# Antibody mutations at the interface with a DUF7660 protein

The target was a DUF7660 domain-containing protein from Gammaproteobacteria.

Target sequence: MERDVIRREVKSKDDFICFLTALMSDLQAHPDSWKNTDLTSFLRAMSSWVEDMGSFYLDESGNQKDITWQVFADMLSIARVYE

Starting antibody Fv, numbered sequentially along each chain: VH: QVQLQESGPGLVAPSQSLSITCTVSGFSLTDNIMNWVRQPPGKGLEWLGMILNERLISYNSALKSRLSISKDNSKSQVFLKMNSLHTDDTARYYCARQLSSGRLYWGQGTTVTVSS VL: DIVLTQSPASLSASVGETVTITCRASGNIGKRLAWYQQKQGKSPQLLVYYTDNLEDGVPSRFSGSGSGTQYSLKINSLQPDDFGSYYCQHYSKGITFGGGTKLEIK

A model of the two together, with the target as the first chain:
Amino acid sequence: MERDVIRREVKSKDDFICFLTALMSDLQAHPDSWKNTDLTSFLRAMSSWVEDMGSFYLDESGNQKDITWQVFADMLSIARVYE
Amino acid sequence: QVQLQESGPGLVAPSQSLSITCTVSGFSLTDNIMNWVRQPPGKGLEWLGMILNERLISYNSALKSRLSISKDNSKSQVFLKMNSLHTDDTARYYCARQLSSGRLYWGQGTTVTVSS
Amino acid sequence: DIVLTQSPASLSASVGETVTITCRASGNIGKRLAWYQQKQGKSPQLLVYYTDNLEDGVPSRFSGSGSGTQYSLKINSLQPDDFGSYYCQHYSKGITFGGGTKLEIK
Repeated sequence: MERDVIRREVKSKDDFICFLTALMSDLQAHPDSWKNTDLTSFLRAMSSWVEDMGSFYLDESGNQKDITWQVFADMLSIARVYE
Repeated sequence: QVQLQESGPGLVAPSQSLSITCTVSGFSLTDNIMNWVRQPPGKGLEWLGMILNERLISYNSALKSRLSISKDNSKSQVFLKMNSLHTDDTARYYCARQLSSGRLYWGQGTTVTVSS
Repeated sequence: DIVLTQSPASLSASVGETVTITCRASGNIGKRLAWYQQKQGKSPQLLVYYTDNLEDGVPSRFSGSGSGTQYSLKINSLQPDDFGSYYCQHYSKGITFGGGTKLEIK
């Protein structure tokens, strides 16, 4: 069964607040599933993700797509494990 | 121990479709980026595309109209489909796990021959 | 799109020699370049990432360098096991590979 933080749809501000609560709870309940459990490593992972995978967020013309609540949540979710 | 194993049809006729499955073990596909790369006999490496999830998929622009990449995290499987095959699509097809800084860790590959 | 041009396309060398393979990018790639070794009949294996970081388990006789548009892989004191093909790789809008360099025993 896939955990809520991994597959959560986040379309609004309220969804994002709930996502953050779920993310914090996931760290407490499943710390062994996280590669990045301290703030420094978590932020480094997010930075690396943006550098490496920025192309996911470009349209066909190479222009930046809108940064949505879903995009932000996805970046935070992947920062748990990106290495 | 991390393993990636590609499985495909071997021989396929021109104009038909190719389907290849990459089965992984030793890590969860959830939140892992997977790539497809091919290598024609005696030639170099050609990136085909990558997938994180159904929202985040990227394809080689020259081949995009013929390619479809998907995955099933619960089965630990990644799928490549290519339509309208030509003999030029003859190659060894690899899946590869991607880590930061573009690091790729490759499966063994599977050879597909497109011939009538 | 960035194009990677490797040189030479093929190279013959003797065991014990030092060789250098180059990869030229069509634009500045900010050190986001990796090197792979592919022995005949095998899958590619990572050697170096982000220009000069050696992958764990890779012998220290391999080293990478470069910046901007010019990058190199250096192999000191060639061993019999080093013969094969070498590819540079860049990533930005997907993944780009150089054309390869075949290193053969003399």

All structures and binding effects described here were computed, and none was measured.

## The heavy CDR2 loop and its neighbours

The mutant heavy Arg55→Leu/Arg103→Asn was predicted to impair binding, so the starting design remained the current lead. Heavy Leu55 still lay against target Gln70 and gained a backbone hydrogen bond to Lys65, but lost the salt bridge to Asp74. Heavy Asn103 gave up a hydrogen bond to the target Glu83 backbone. The antibody also shifted and shed further heavy CDR3 contacts, which may have contributed.

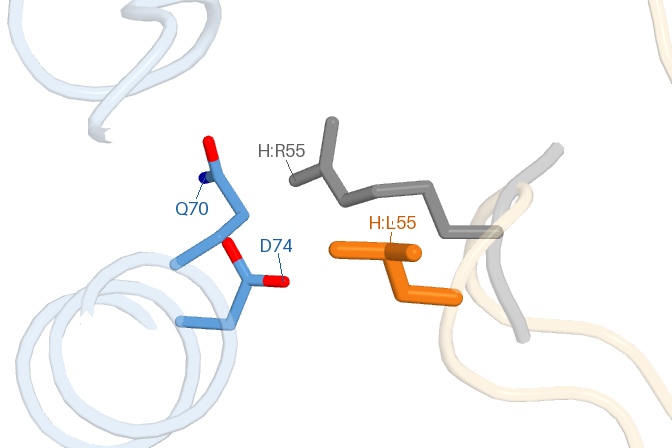
Heavy Arg55→Leu near target Gln70 and Asp74, with the old side chain gray, the new one orange and target residues blue. These views use one predicted model apiece and draw its polar contacts as dashes; the text counts only contacts that most of the models share.

With heavy Met50→Tyr/Arg55→Gln and light Lys93→His, the modelled interface was essentially unchanged, and the mutations were not kept. Heavy Tyr50 preserved packing against target Met53 and Phe56, and added a hydrogen bond to Ser55, which light His93 now only grazed. Heavy Gln55 lost the salt bridge to target Asp74, suggesting that this pairing was dispensable or could be compensated.

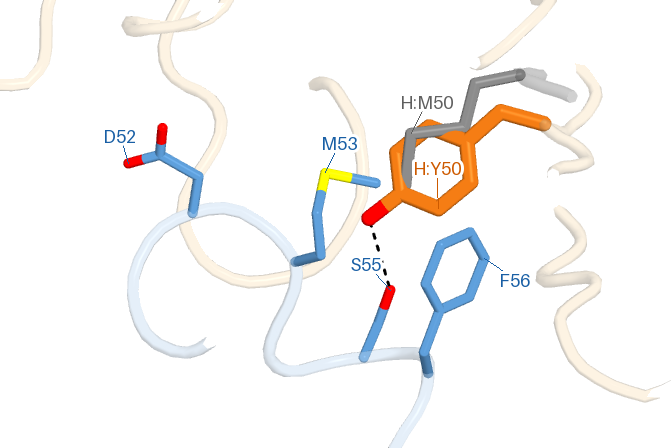
Heavy Met50→Tyr beside target Met53, Ser55 and Phe56.

Heavy Leu56→Ile/Arg103→Ser with light Gly94→Tyr made little difference to predicted binding and was set aside. Heavy Ile56 stayed hydrophobic and reached target Trp49 as well as Phe56. Heavy Ser103 lost the hydrogen bond to target Glu83, and light Tyr94 found no lasting partner.

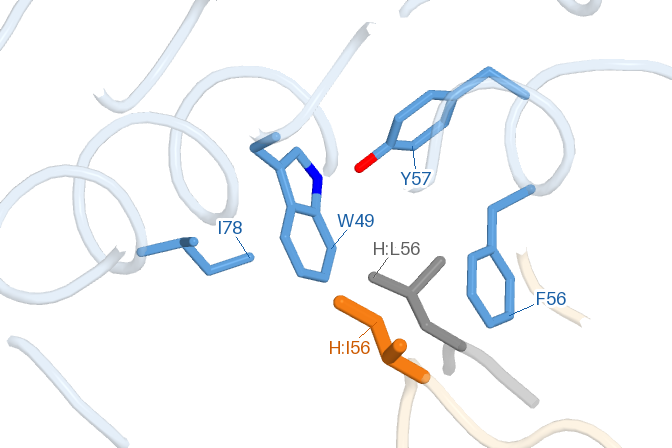
Heavy Leu56→Ile among target Trp49, Phe56, Tyr57 and Ile78.

## Heavy CDR1 and the two CDR3 loops

Predicted binding held level for heavy Asp31→Glu/Ser100→Arg, leaving the current lead in place. The longer acid at heavy position 31 kept the salt bridge to target Arg80 and additionally reached Ile6. Heavy Arg100 spread across target Ser48, Tyr82 and Glu83 but lost both of serine's hydrogen bonds to Glu83, possibly an even trade.

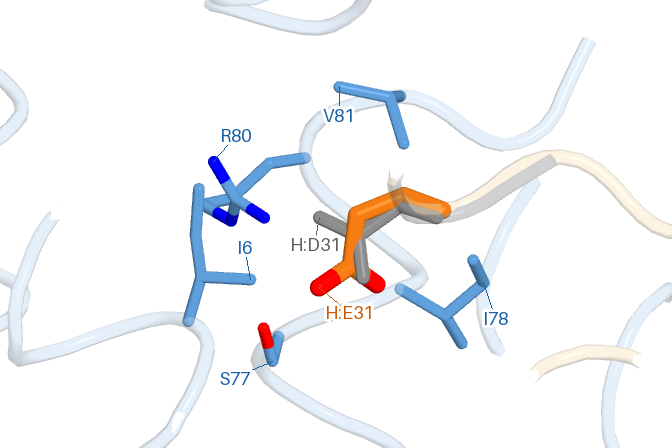
Heavy Asp31→Glu with target Ile6, Ile78, Arg80 and Val81.

The modelled interface neither improved nor deteriorated with heavy Arg97→Leu/Arg103→Phe and light Tyr91→Arg, and this mutant was dropped. Light Arg91 replaced packing against target Asp52 with a salt bridge, but heavy Ser101 lost its backbone hydrogen bond to that same aspartate. Neither new hydrophobic side chain engaged the target consistently.

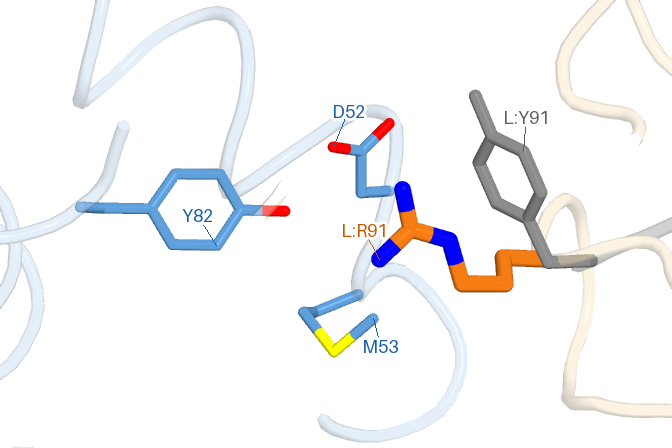
Light Tyr91→Arg near target Asp52, Met53 and Tyr82.

Combining heavy Leu56→Ile with light Ser92→Ala/Gly94→Arg left predicted binding much as it was, and the current lead stood. Heavy Ile56 held target Phe56 and added Asp74, while light Arg94 reached target Leu58. Light positions 92 and 93 both let go of target Ser55, perhaps offsetting those gains.

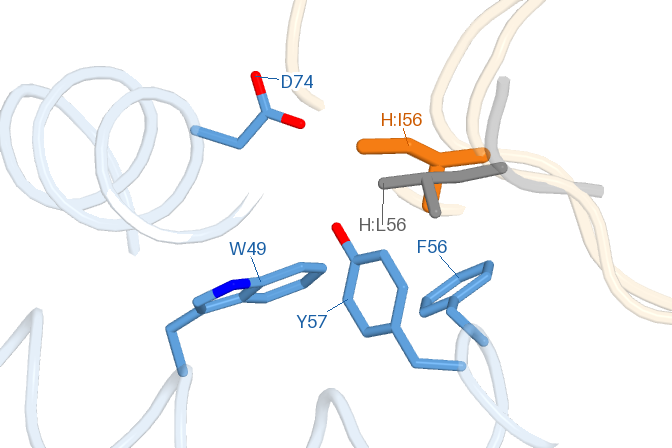
Heavy Leu56→Ile with target Trp49, Phe56, Tyr57 and Asp74.

Heavy Thr30→Trp/Asp31→Ile/Leu52→Thr had no clear effect on predicted binding and was not retained. Where threonine had touched only target Ile6, heavy Trp30 also covered target Arg3, Ser33, Arg80 and Val81. However, heavy Ile31 could not form the salt bridge to target Arg80, and the smaller heavy Thr52 kept target Trp49 but lost Ile78.

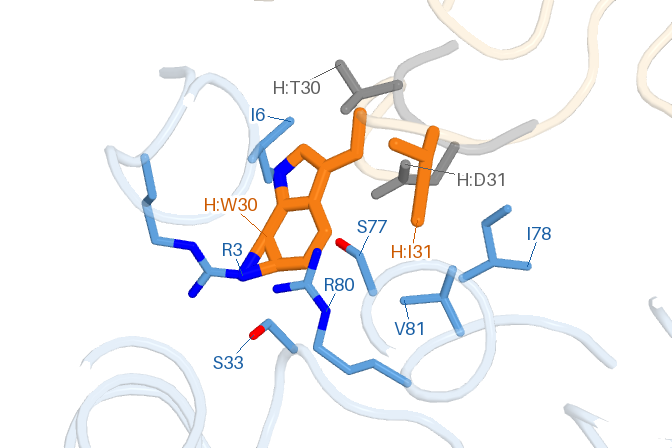
Heavy Thr30→Trp/Asp31→Ile among target Arg3, Ile6, Ile78, Arg80 and Val81.

The modelled interface improved with heavy Ser100→Lys and light Arg32→Thr/Tyr91→His, and this mutant became the current lead. Heavy Lys100 lay along target Ser48, Tyr82 and Glu83, as arginine had, but preserved the hydrogen bond between its backbone and that of Glu83. Light His91 kept a ring against target Asp52 and added a hydrogen bond, while light position 32 remained at the fringe of target Glu51. Packing combined with hydrogen bonding may explain the gain, although no mutation was tested alone.

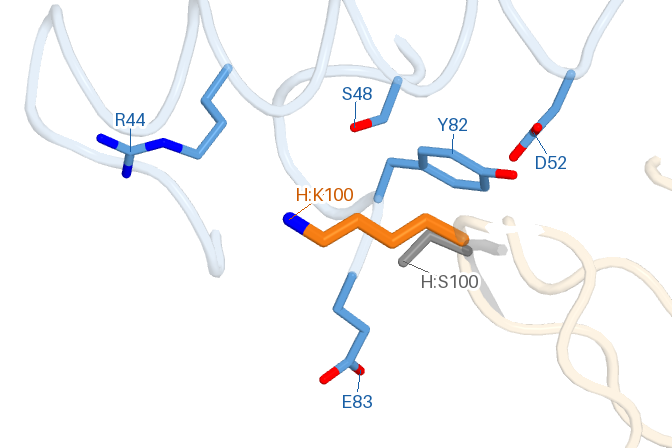
Heavy Ser100→Lys beside target Ser48, Asp52, Tyr82 and Glu83.

Against this new lead, heavy Asp31→Gly/Ile57→Leu/Gly102→Ala was predicted to be roughly neutral and went no further. Heavy Gly31 had no side chain to pair with target Arg80, again suggesting that this salt bridge was not essential. Heavy positions 57 and 102 had little contact before or after.

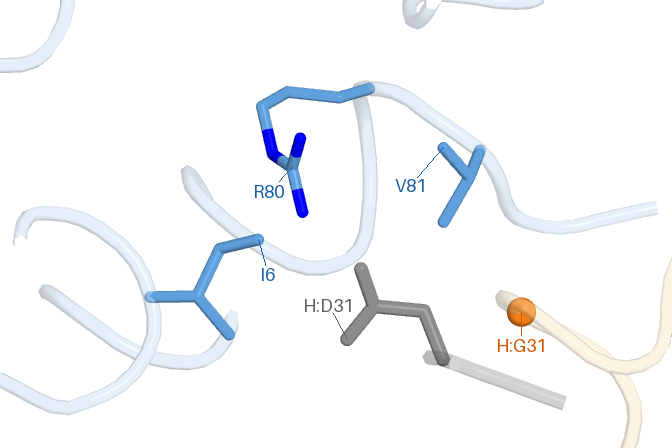
Heavy Asp31→Gly near target Ile6, Arg80 and Val81.

Heavy Ile33→Val/Leu99→Phe was predicted to improve binding and was carried forward. Heavy Val33 met target Trp49 and Phe56 just as isoleucine had, and heavy Phe99 took over leucine's contact with target Glu83. The partners were the same, so the contacts did not explain the gain.

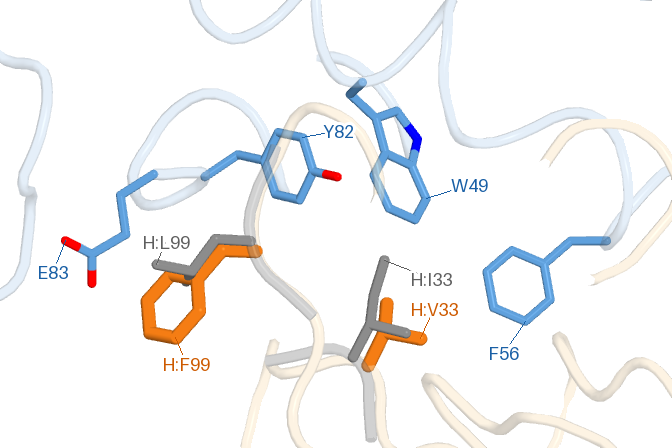
Heavy Ile33→Val/Leu99→Phe with target Trp49, Phe56, Tyr82 and Glu83.

Adding heavy Asn32→Glu/Met34→Ile/Ser101→Gly improved the modelled interface, and all three mutations entered the current lead. Heavy positions 32 and 34 had no persistent target partner, and heavy Gly101 retained the backbone hydrogen bond to target Asp52, which needs no side chain. Elsewhere, heavy Val33 and Met50 gained packing against target Met53, while light Lys93 released target Leu58 and Gly62. The benefit may therefore have been indirect, arising from how the loops settled.

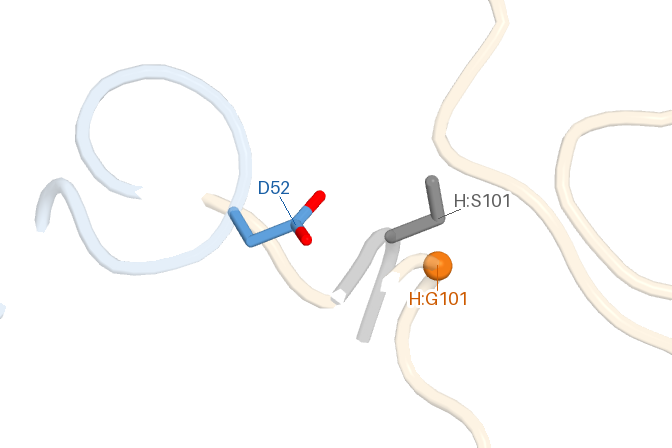
Heavy Ser101→Gly beside target Asp52.

## The hydrophobic patch around target Phe56 and its borders

With heavy Leu56→Thr/Ser58→Asp and light Thr32→Asn, the modelled interface deteriorated, and the mutant was discarded. Heavy Thr56 kept target Phe56 but lost Tyr57, and heavy Val33 and Leu52 both came away from target Phe56. Heavy Asp58 still hydrogen-bonded to target Ser55, and light Asn32 still touched target Glu51. Thinner hydrophobic cover over the aromatic rings was thus a plausible cause.

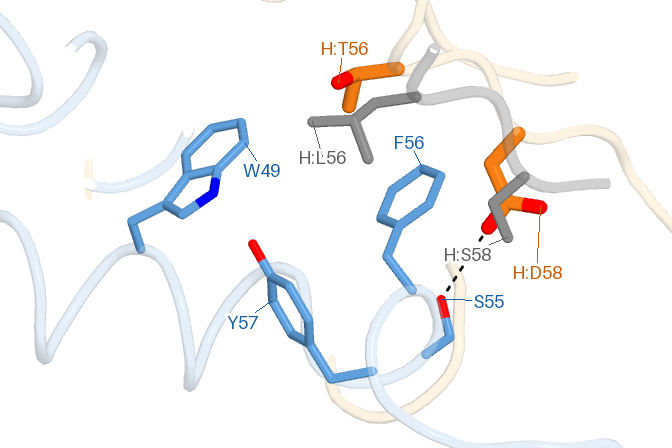
Heavy Leu56→Thr/Ser58→Asp near target Trp49, Ser55, Phe56 and Tyr57.

Impaired binding was predicted for heavy Thr30→Lys/Ile57→Val/Arg103→Lys, so the current lead was kept. Heavy Thr30 had hydrogen-bonded to target Glu2 and rested against Ile6. Lysine lost both contacts and brought its positive charge close to target Arg7, probably a repulsive pairing. The other two positions had made only marginal contact.

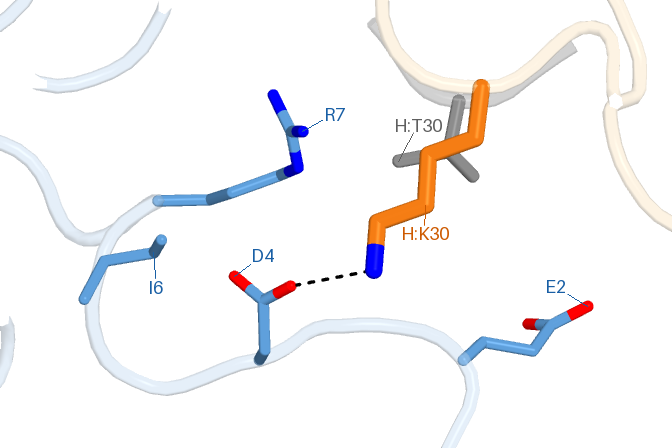
Heavy Thr30→Lys among target Glu2, Asp4, Ile6 and Arg7.

Heavy Leu52→Val/Leu56→Val/Phe99→His caused the modelled interface to deteriorate and was not adopted. Shortening the leucines cost heavy position 52 its contact with target Phe56, and heavy position 56 its contact with target Tyr57. Heavy His99 stayed against target Glu83, while heavy Thr30 lost target Glu2. Reduced reach may have mattered, although the similarly short heavy Thr52 had been tolerated in an earlier combination.

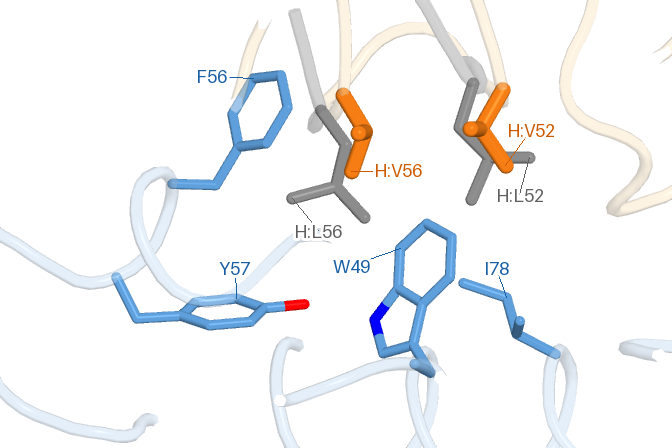
Heavy Leu52→Val/Leu56→Val with target Trp49, Phe56, Tyr57 and Ile78.

The mutant heavy Leu52→Met/Arg55→Leu/Ser58→Thr was predicted to impair binding severely and was rejected. Heavy Met52 kept target Ile78 but lost Trp49 and Phe56. Heavy Leu55 left target Gln70 and Asp74 for Glu9, and heavy Thr58 lost the hydrogen bond to target Ser55. Losing aromatic packing and polar contacts together along one loop probably outweighed the new bonds from heavy CDR3 to target Tyr82 and Glu83.

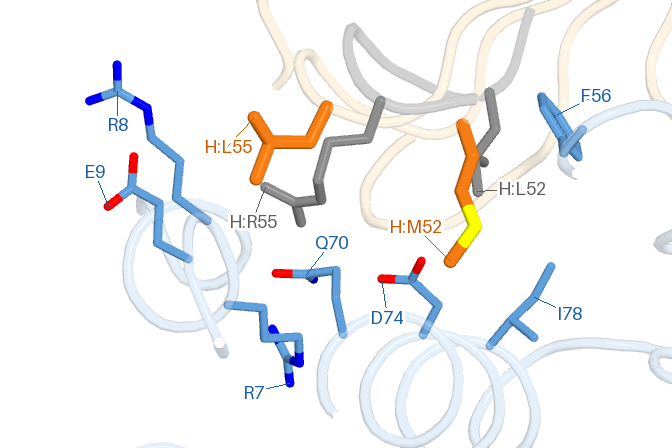
Heavy Leu52→Met/Arg55→Leu with target Glu9, Phe56, Gln70, Asp74 and Ile78.

After heavy Val33→Met/Lys100→Ile and light Lys31→Asn, the modelled interface deteriorated, and the current lead stayed. Heavy Met33 held target Trp49 and Met53 but lost Phe56, and nearby heavy Thr30 and Asp31 lost target Glu2 and Ile78, respectively. Heavy Ile100 reproduced lysine's contacts, and light position 31 remained peripheral. The longer methionine may have disturbed heavy CDR1, though removing two positive charges near an acidic surface could also have contributed.

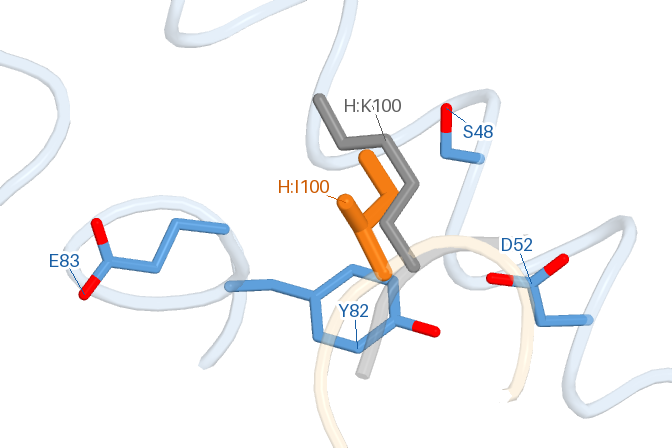
Heavy Lys100→Ile beside target Ser48, Asp52, Tyr82 and Glu83.

For heavy Leu56→Pro/Gly102→Glu, the modelled interface deteriorated sharply, and neither mutation was kept. The antibody could not be placed reliably on the target, so its new contacts were unknown. Proline may have distorted the loop where heavy Leu56 had covered target Phe56 and Tyr57, and heavy Glu102 may have been repelled by target Asp52.

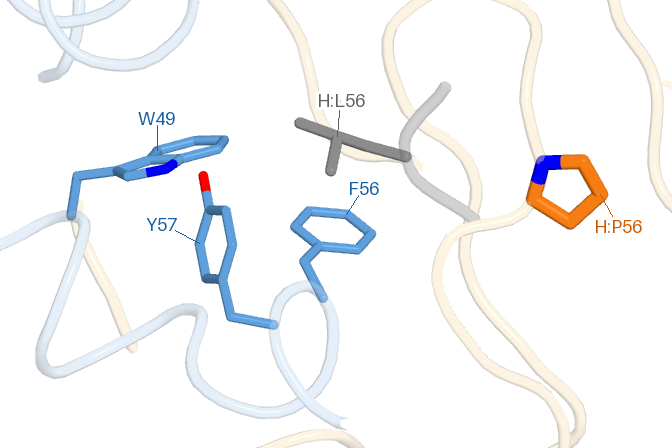
Heavy Leu56→Pro, superimposed on the pose of the current lead, with target Trp49, Phe56 and Tyr57.

## The interface as a whole

The best design carried heavy Asn32→Glu/Ile33→Val/Met34→Ile/Leu99→Phe/Ser100→Lys/Ser101→Gly and light Arg32→Thr/Tyr91→His. Together these mutations were predicted to improve binding greatly over the starting design, and the interface was modelled with confidence.

Final sequence: VH: QVQLQESGPGLVAPSQSLSITCTVSGFSLTDEVINWVRQPPGKGLEWLGMILNERLISYNSALKSRLSISKDNSKSQVFLKMNSLHTDDTARYYCARQFKGGRLYWGQGTTVTVSS VL: DIVLTQSPASLSASVGETVTITCRASGNIGKTLAWYQQKQGKSPQLLVYYTDNLEDGVPSRFSGSGSGTQYSLKINSLQPDDFGSYYCQHHSKGITFGGGTKLEIK

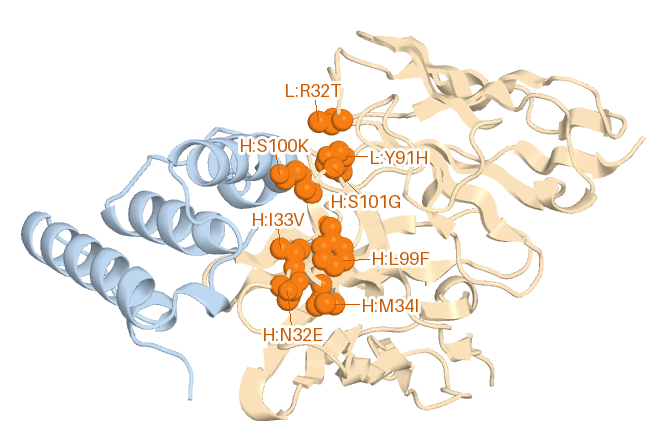
The final complex, with the target pale blue, the antibody pale orange and side chains that differ from the start as orange spheres.

Overall, the predictions favored hydrophobic cover over target Trp49, Met53, Phe56, Tyr57 and Ile78, supplied by a compact heavy Val33 together with Met50, Leu52 and Leu56. Around this patch, they favored small hydrogen-bonding side chains, with heavy Thr30 at target Glu2 and heavy Ser58 at target Ser55. Target Glu83 was best met by the aromatic heavy Phe99 and the long, basic Lys100, and target Asp52 by light His91 and the backbone of heavy Gly101. The salt bridges from heavy Asp31 and Arg55 to target Arg80 and Asp74 persisted but appeared replaceable.

Because mutations always came in groups, individual preferences remained inferences. On the heavy chain, the predictions disfavored combinations that shortened Leu56 or replaced it with proline, placed methionine at 33 or 52, put leucine at 55, or enlarged Ser58. They also argued against bringing a positive charge near target Arg7 and, less certainly, a negative one near target Asp52.